Designing a minibinder against dUTP diphosphatase

The target, dUTP diphosphatase: MPSGRKNQIPVVLEEYLDGFGNARMPIRAHSDDAGFDLFVARETLVPAHGFADVPSGVRMQLPNGYWGMLTGRSSTIRKRGLLVVQGIIDTGYTGELFSAVWNLTDKPVLIEEGDRVAQLIILPNSTQQSVLRRSDGLGDTKRGSNGFGSSGR

The starting binder, 85 residues long: MREERREALREALRELAENLRKLIESGETSSVEAPKFPGSQSFFSGYNKDGKEYRLRWDKEKNKFIISGDAEAILEILEAYLKED

Folding the sequences together gives this model.
Amino acid sequence: MPSGRKNQIPVVLEEYLDGFGNARMPIRAHSDDAGFDLFVARETLVPAHGFADVPSGVRMQLPNGYWGMLTGRSSTIRKRGLLVVQGIIDTGYTGELFSAVWNLTDKPVLIEEGDRVAQLIILPNSTQQSVLRRSDGLGDTKRGSNGFGSSGR
Amino acid sequence: MREERREALREALRELAENLRKLIESGETSSVEAPKFPGSQSFFSGYNKDGKEYRLRWDKEKNKFIISGDAEAILEILEAYLKED
């Protein structure tokens, strides 16, 4: 297997029918980043304690065996009080990516075109290679049924 | 310039709020004249803290926002945003 080969993921940037909005290619700001930053394609006003779908203008076709995760950037919660709900992008989804954003503050927040509030992480789809099977019991393991601490769960 | 864009956006939001207020007073709430925005028409799409949907969708041919949900709720959100200056 050739080392260093990268997955090629086709991306289509949305051309909005109303002529407004600005879709941009996602980027990895630093070479060691786990995800691609998504640019906000259209301004979105999120009410205090409310929720909105924030458009990215990105459509993509994941390779078979992969899925995508949408999640917040560190600054999104720490600097803006915005919580990005983790999104699951199944392999076959080719629609526009939206970031579901809760505003945890007491004030409305304007998310501006060109802001980066979410990131996209591409992951192998091990669930696709798995089958759950009902069983009467489970084998022994060192962890057993222990959760966090001795009383854990 | 980003600051100039933000000021233009706030002015557009003030005009939208005024147009909505007049619309609500008139009793007709299906659509409202769209001000000139520097950005996107999908400006208000989501749910407020009470779970009420709000949405403005731009009709480019008529230059109007088609209102889904409660027009008064949309105006309330706009006024709260504009008040924070």
């Amino acid at each position: 297997m050739p080392s260093g080969r990268k997955n090629q993921i086709p991306v289509v940037l949305e051309e909005y029918l109303d002529g407004f909005g600005n879709a941009r290619m996602p980027i990895r700001a630093h070479s060691d980043d786990a995800g691609f930053d998504l640019f906000v394609a259209r301004e979105t006003l999120v009410p205090a304690h409310g929720f909105a779908d924030v458009p990215s203008g990105v459509r993509m076709q994941l390779p078979n065996g992969y899925w995508g995760m949408l999640t917040g950037r560190s600054s999104t919660i720490r600097k803006r009080g915005l919580l990005v709900v983790q999104g699951i992008i199944d392999t076959g989804y080719t629609g526009e990516l939206f970031s579901a954003v809760w505003n945890l503050t007491d004030k409305p927040v304007l998310i501006e075109e060109g802001d980066r509030v979410a990131q996209l992480i591409i992951l192998p789809n091990s669930t696709q290679q798995s089958v759950l099977r009902r069983s009467d019991g489970l084998g022994d393991t060192k962890r057993g049924s222990n959760g966090f601490g001795s009383s854990g769960r | 310039m980003r600051e100039e864009r933000r000021e233009a956006l706030r002015e557009a939001l003030r005009e939208l709020a005024e147009n909505l207020r007049k619309l609500i007073e008139s009793g007709e709430t299906s659509s409202v004249e769209a001000p000139k925005f520097p950005g996107s028409q999908s400006f208000f799409s989501g749910y407020n803290k009470d779970g009420k949907e709000y949405r403005l969708r731009w009709d480019k041919e008529k230059n109007k926002f088609i209102i889904s949900g409660d027009a008064e709720a949309i105006l309330e959100i706009l006024e709260a945003y504009l008040k924070e200056d």

The site centered on target strand residues Glu43 to Val46 and His49 to Asp53, plus the surrounding surface. The target offered nonpolar side chains, including Phe20, Leu45, Pro47, Phe51, Pro108 and Leu110, alongside charged ones such as Arg42, Glu112, Glu113 and Asp115.

All structures and binding effects here were predicted, not measured. Each candidate was made from the best design so far, called the reference, and compared with it. Residues belong to the binder unless marked as the target's.

The Ile77 to Val variant showed essentially unchanged predicted binding. This position in the second helix lay against target Leu45 and Pro47, and the smaller valine still reached both, which may explain the tolerance. Phe43 lost its contact with target Leu45. The starting design remained the reference.

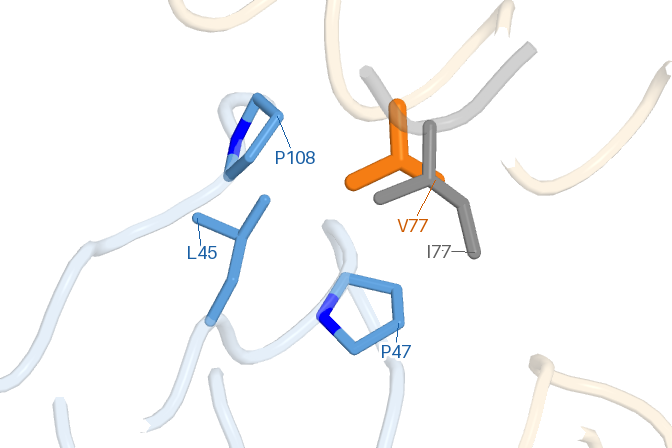
Ile77 to Val, with the old side chain in gray, the new one in orange, and target Leu45, Pro47 and Pro108 in blue. Throughout, dashed lines are the polar contacts of just the one model drawn; the text goes by what most predictions agree on, which may be fewer bonds.

With Gly39 to Arg, Ser45 to Asn and Tyr47 to Leu, the modelled interaction kept about the strength of the reference. Arg39 reached from its loop to target Phe20 and formed a salt bridge with target Glu43. In the second strand, Asn45 gained a backbone hydrogen bond to target Asp53, while Leu47 preserved tyrosine's backbone bond and packing with target Phe51. The added contacts brought no clear benefit, and the changes were dropped.

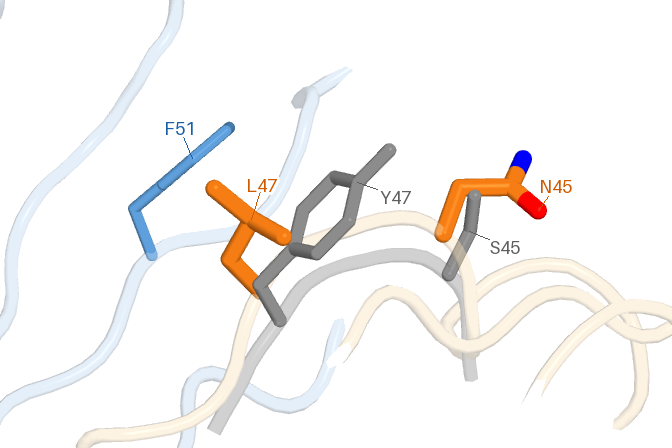
Tyr47 to Leu and Ser45 to Asn, with target Phe51.

The bottom line on Phe43 to His, Tyr54 to Gln and Ile77 to Val was that predicted binding hardly moved. Histidine gave up the loop phenylalanine's contacts with target Leu45 and Leu110, and Gln54 lost tyrosine's hold on target Leu45 and Pro47. New contacts may have compensated, including Val77 with target Pro108 and a hydrogen bond from Ser40 to target Glu113. The reference stayed.

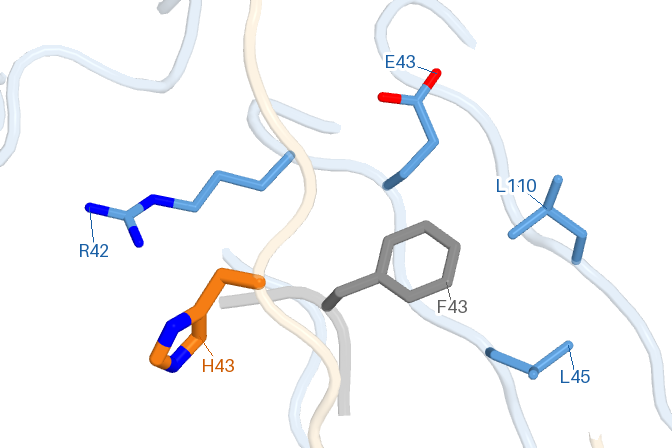
Phe43 to His, with target Arg42, Glu43, Leu45 and Leu110.

Arg2 to Leu, Lys49 to Arg and Tyr54 to Gln had no clear computed effect on binding and were not kept. Leucine removed salt bridges from the first helix to target Glu112 and Asp115, Arg49 met target His49 as lysine had, and Gln54 made no lasting contact. The binder also shifted on the target, so the lost bridges were hard to judge separately.

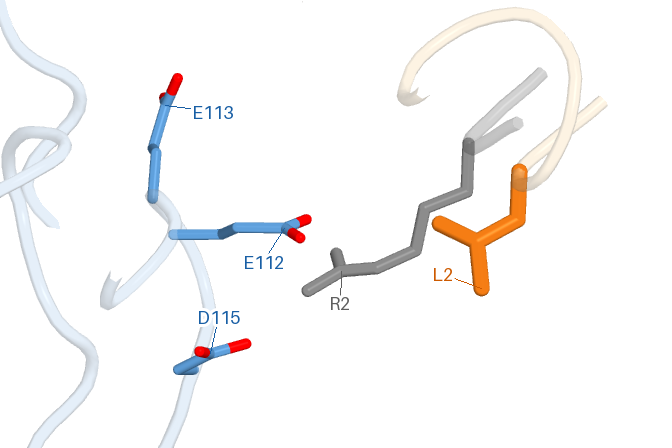
Arg2 to Leu, with target Glu112, Glu113 and Asp115.

The Gln41 to Trp variant showed about the same predicted binding as the reference. This loop residue traded contact with target Asp18 for target Phe20, a natural partner for an aromatic ring, while Phe43 came away from target Leu45. The exchange apparently evened out, and it was not adopted.

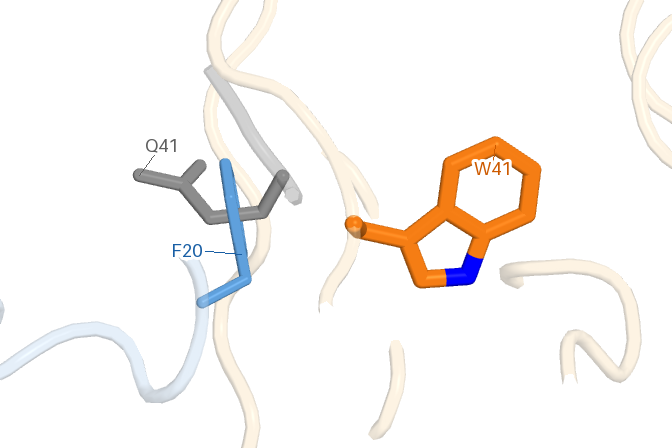
Gln41 to Trp near target Phe20, with the old binder laid onto the new pose.

The interaction made by the Ser42 to Gln variant roughly held its modelled strength. Serine had rested against target Arg42, whereas glutamine found no stable partner. Ser40 also left target Arg42, and Phe43 left target Leu45, suggesting that these loop contacts contributed little at this stage. The reference was unchanged.

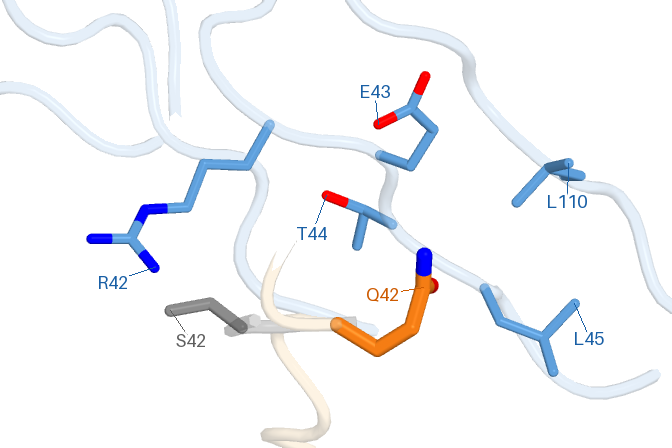
Ser42 to Gln, with target Arg42, Glu43, Thr44, Leu45 and Leu110.

For Arg5 to His, Tyr47 to Asp and Glu84 to Asp, the verdict was poorer predicted binding, and the set was discarded. Arg5 had formed salt bridges with target Glu43 and Glu113, Tyr47 had lain against target Phe51, and Glu84 had touched target Lys107. The candidate could not be placed reliably, so lost charge pairing and lost aromatic packing were only possible causes.

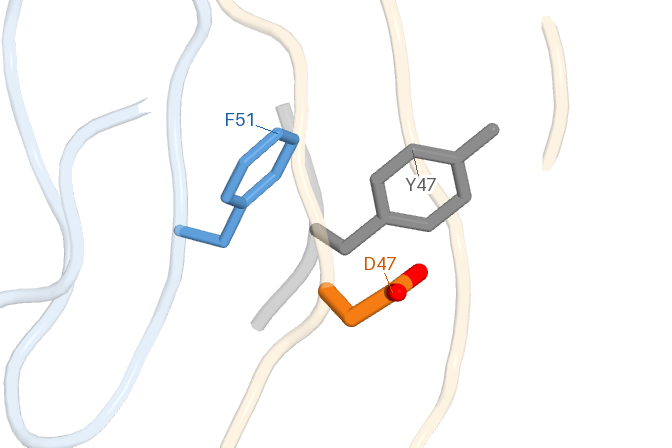
Tyr47 to Asp, with target Phe51.

Arg5 to Tyr, Gly39 to Ser and Gln41 to Tyr were together computed to be unfavorable for binding and were rejected. No trustworthy arrangement of the complex emerged. Neutral tyrosine could not replace Arg5's salt bridges, but the loop changes, near target Phe20 and Asp18 in the reference, could also have mattered.

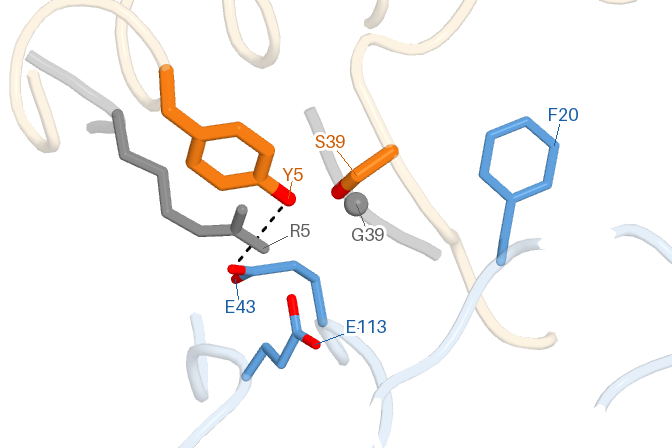
Arg5 to Tyr and Gly39 to Ser, with target Phe20, Glu43 and Glu113.

The Lys60 to Asn variant showed no real difference in expected binding. Neither side chain at this loop position engaged the target consistently, and elsewhere Gln41 simply replaced Ser40 against target Arg42. Lys60 stayed.

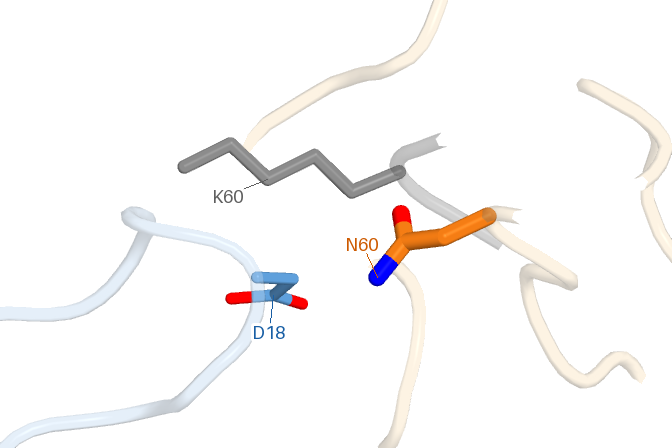
Lys60 to Asn, with target Asp18.

The interaction made by the Ile77 to Leu variant gained predicted strength over the reference. Leucine kept the contacts with target Leu45 and Pro47 and added target Pro108. Elsewhere, Ser45 gained hydrogen bonds to target Asp53 and Asn48 met target Pro47, although Ser40 and Phe43 lost contacts.

Leucine is the same size as isoleucine but branches farther from the backbone, which may have seated the helix and the binder's strand more comfortably. Reaching target Pro108 was probably not the whole explanation, since Val77 had done so in a combination that brought no gain. This candidate became the reference.

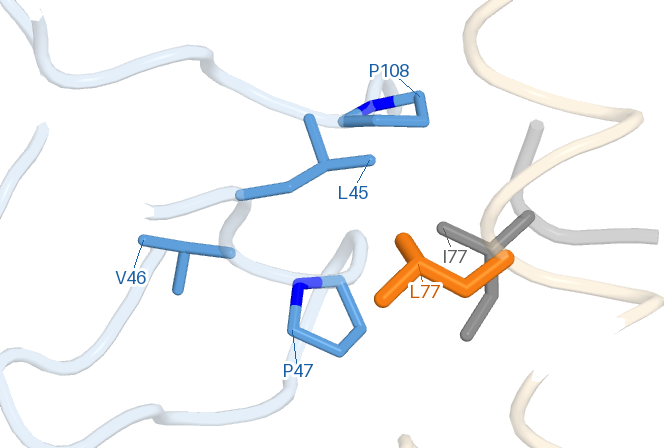
Ile77 to Leu, with target Leu45, Val46, Pro47 and Pro108.

The bottom line on Phe43 to Val was that computed binding was about the same. In the Leu77 reference, Phe43 had no persistent contact with the target, and valine had none either, so there was apparently little to lose. Phenylalanine was retained.

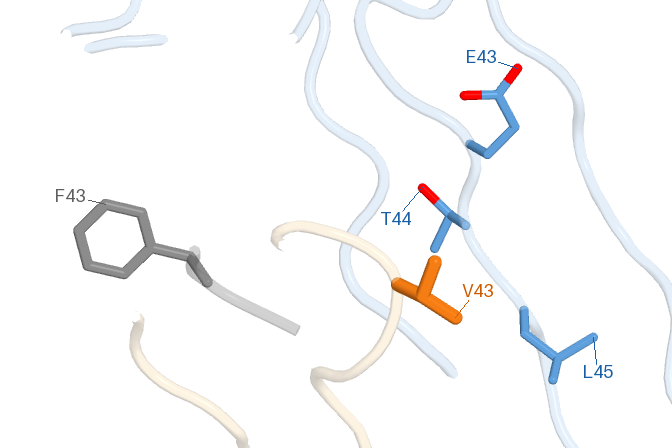
Phe43 to Val near target Glu43, Thr44 and Leu45, with the old binder laid onto the new pose.

Gln41 to Ser, Ser42 to Phe and Glu53 to Lys were together predicted to be favorable for binding. Gln41 and Ser42 had only grazed the target in the reference. Now Ser41 lay against target Phe20 and made a backbone hydrogen bond with target Glu43, against which Phe42 also packed. The unchanged Phe43 gained its own backbone bond to target Glu43 and reached target Pro55.

The loop seemed to have settled along the target strand. Lys53, like the glutamate before it, had no regular partner on the target, but no change was tested alone, so the credit belonged to the set. All three entered the reference alongside Leu77.

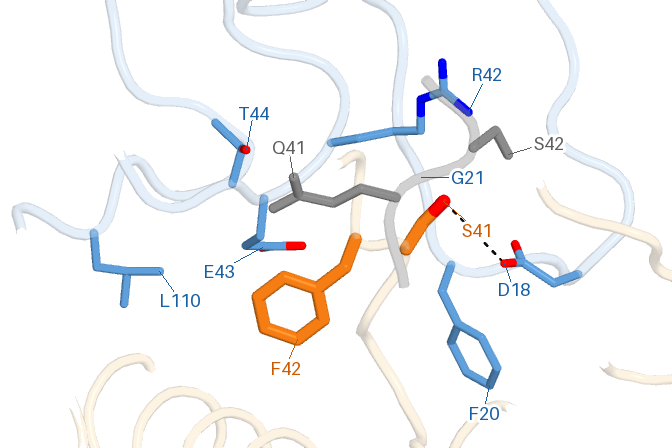
Gln41 to Ser and Ser42 to Phe near target Phe20, Arg42 and Glu43, with the old binder laid onto the new pose.

The variant with Arg5 to Tyr, Phe43 to Val and Ala80 to Ile showed much poorer predicted binding and was dropped. Tyr5 hydrogen bonded to target Glu43 but lacked arginine's salt bridges. Val43 kept the backbone bond to target Glu43 yet lost the ring's contacts with target Asp53, Pro55 and Phe98. Ile80 touched target Pro108 as alanine had. Valine, harmless earlier, may have become costly once the loop was engaged, though its share could not be separated.

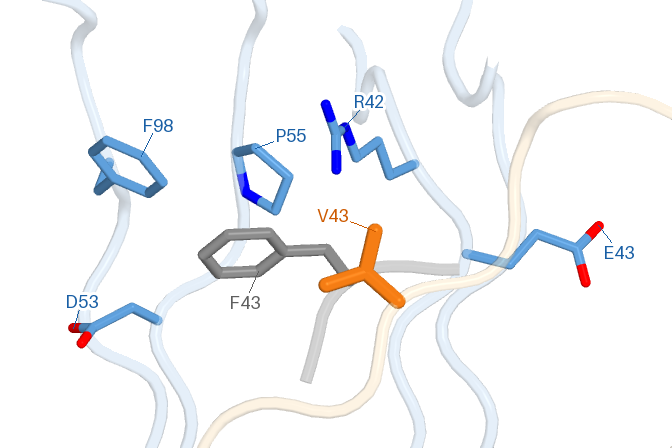
Phe43 to Val, with target Arg42, Glu43, Asp53, Pro55 and Phe98.

With Phe42 to Pro, Phe43 to Glu and Trp58 to Tyr, the modelled interaction roughly matched the reference in strength. Pro42 still rested on target Glu43, and the binder's new Glu43 formed a salt bridge with target Arg42 while keeping contact with target Pro55. Tyr58, in the third strand, touched target Phe20 as well as target Asp18. Ser41 lost its backbone bond and Phe44 left target Leu45, perhaps offset by new polar links from Ser40 to target Glu113 and Glu84 to target Lys107. The reference stood.

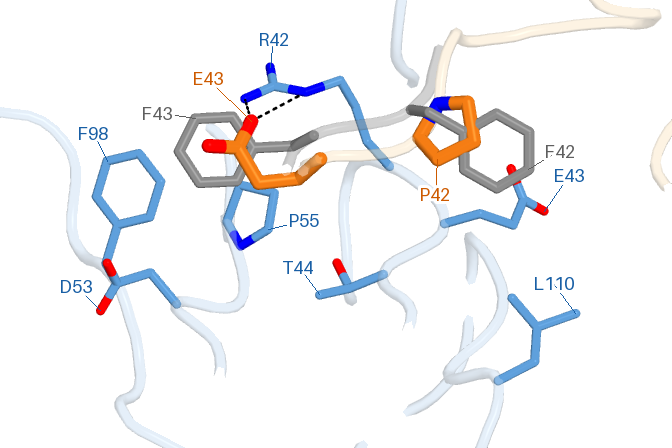
Phe43 to Glu and Phe42 to Pro, with target Arg42, Glu43, Pro55 and Phe98.

For Phe43 to Glu alone, the verdict was far poorer predicted binding. The salt bridge to target Arg42 formed again, but the ring's packing and the residue's backbone bonds were gone, and the carboxylate sat near the like charge of target Asp18. Glutamate's earlier tolerance therefore seemed to depend on Pro42, Tyr58 or both, possibly because proline constrained the loop. Phe43 stayed.

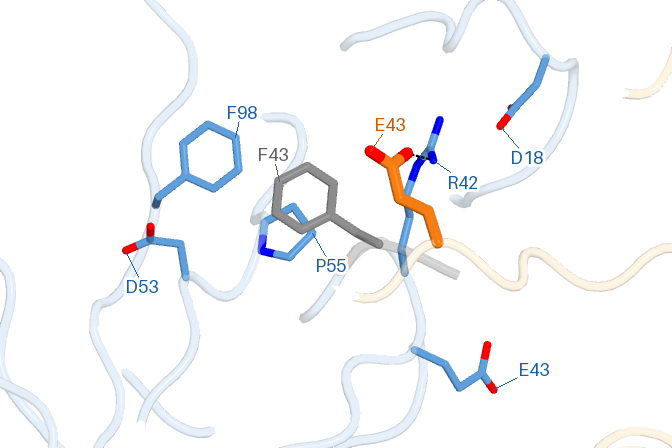
Phe43 to Glu, with target Asp18, Arg42, Pro55 and Phe98.

Phe42 to Lys, Leu77 to Lys and Leu78 to His were computed to be strongly unfavorable for binding and were rejected. Phe42 had leaned on target Glu43, while Leu78 had only brushed target Leu45. Putting a charge where Leu77 met target Leu45, Pro47 and Pro108 was a plausible cause, but the complex was too uncertain to show new contacts, and that change was not isolated.

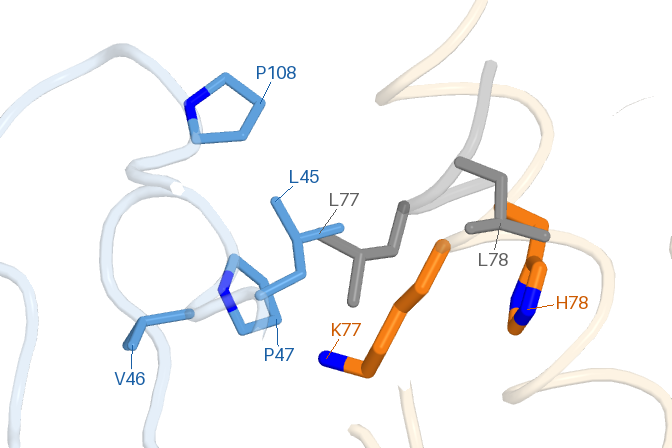
Leu77 to Lys and Leu78 to His, with target Leu45, Val46, Pro47 and Pro108.

The Phe44 to Trp variant showed much weaker expected binding. Phenylalanine had sat against target Leu45, whereas tryptophan held no contact. Ser41 and Phe43 also lost their backbone bonds to target Glu43, and Phe43 left target Pro55. The larger ring probably displaced the loop, at a cost that a new contact between Phe37 and target Phe20 could not cover. Phe44 was kept.

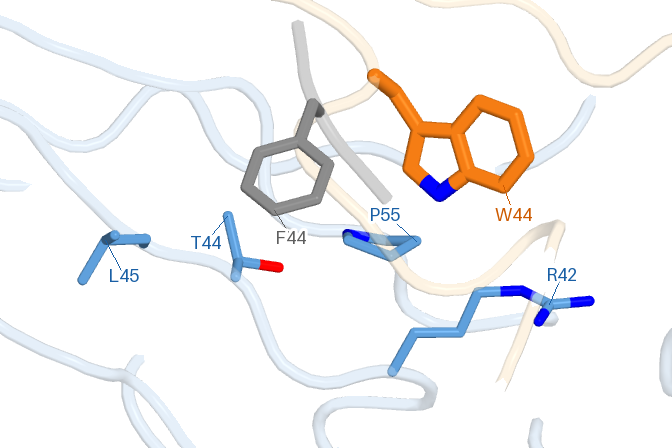
Phe44 to Trp, with target Arg42, Thr44, Leu45 and Pro55.

With Ser40 to Lys, Lys60 to Tyr and Tyr81 to Ile, the interaction lost a great deal of predicted strength, and the reference stood. Ser40 and Lys60 had been at the fringe of the interface, whereas Tyr81 in the second helix spanned target Leu45, Pro108 and Leu110. That made the lost ring the likeliest suspect, though no dependable model of the complex was available to support it.

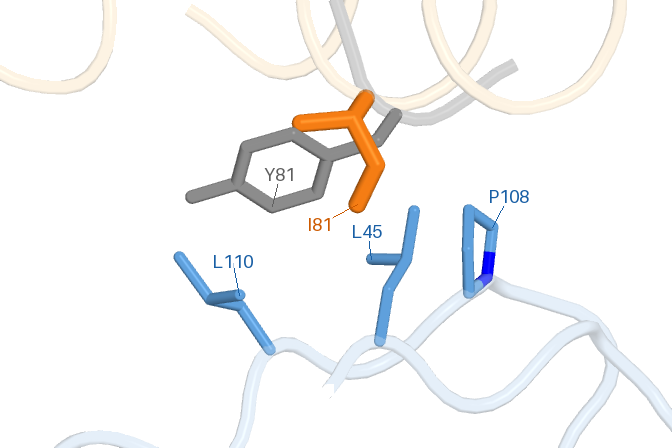
Tyr81 to Ile, with target Leu45, Pro108 and Leu110.

The bottom line on Leu9 to His was much poorer computed binding. Histidine replaced leucine's packing against target Glu43 with a hydrogen bond. Meanwhile Arg5 lost its salt bridges to target Glu43 and Glu113, and Arg6 lost its bridge to target Glu112. The new polar contact apparently came at the expense of the first helix's charge network, and Leu9 was retained.

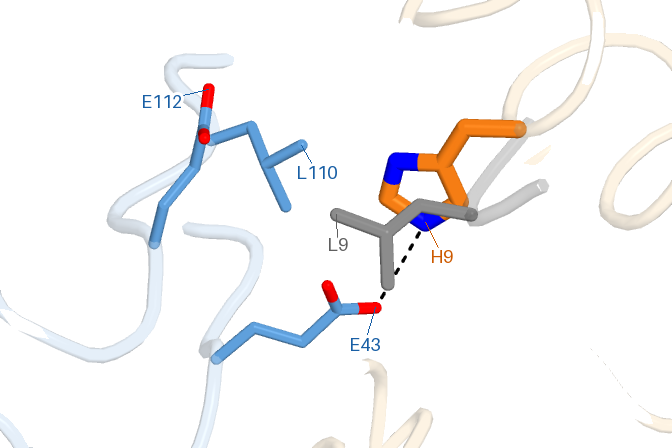
Leu9 to His, with target Glu43, Leu110 and Glu112.

The best design overall carried Gln41 to Ser, Ser42 to Phe, Glu53 to Lys and Ile77 to Leu. It was predicted to bind far better than the start, with a confidently modelled interface.

Its sequence: MREERREALREALRELAENLRKLIESGETSSVEAPKFPGSSFFFSGYNKDGKKYRLRWDKEKNKFIISGDAEAILELLEAYLKED

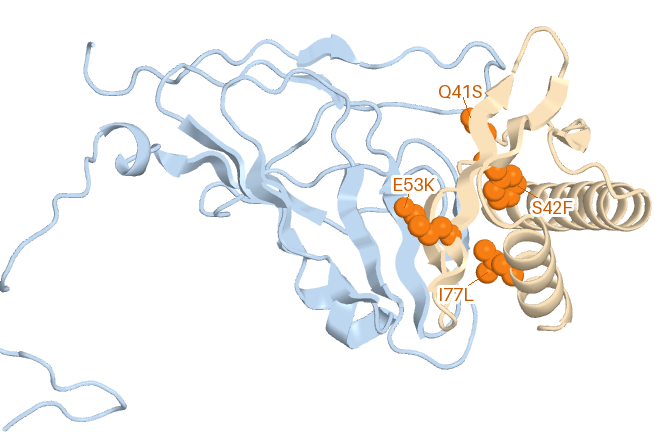
The whole final complex, with the target in pale blue, the binder in pale orange, and side chains that differ from the start as orange spheres.

Taken together, the predictions favored nonpolar cover for target Leu45, Pro47, Pro108 and Leu110, supplied by leucine at binder position 77 and probably by the ring of Tyr81. They also favored backbone pairing, from Ser41 and Phe43 to target Glu43 and from Ser45 and Tyr47 to target Asp53 and Phe51. The preferred loop had a small Ser41 followed by phenylalanines at 42, 43 and 44. Facing the target's acidic residues, the models favored arginines at 5 and 6 with a nonpolar Leu9 beside them, while Arg2 and Tyr54 looked dispensable in the starting design.

The clearest things to avoid, on these predictions, were histidine at 9, tryptophan at 44, and glutamate at 43 without supporting changes. A charge at 77 and the removal of Arg5 or Tyr81 also looked risky, although that evidence came only from combined changes.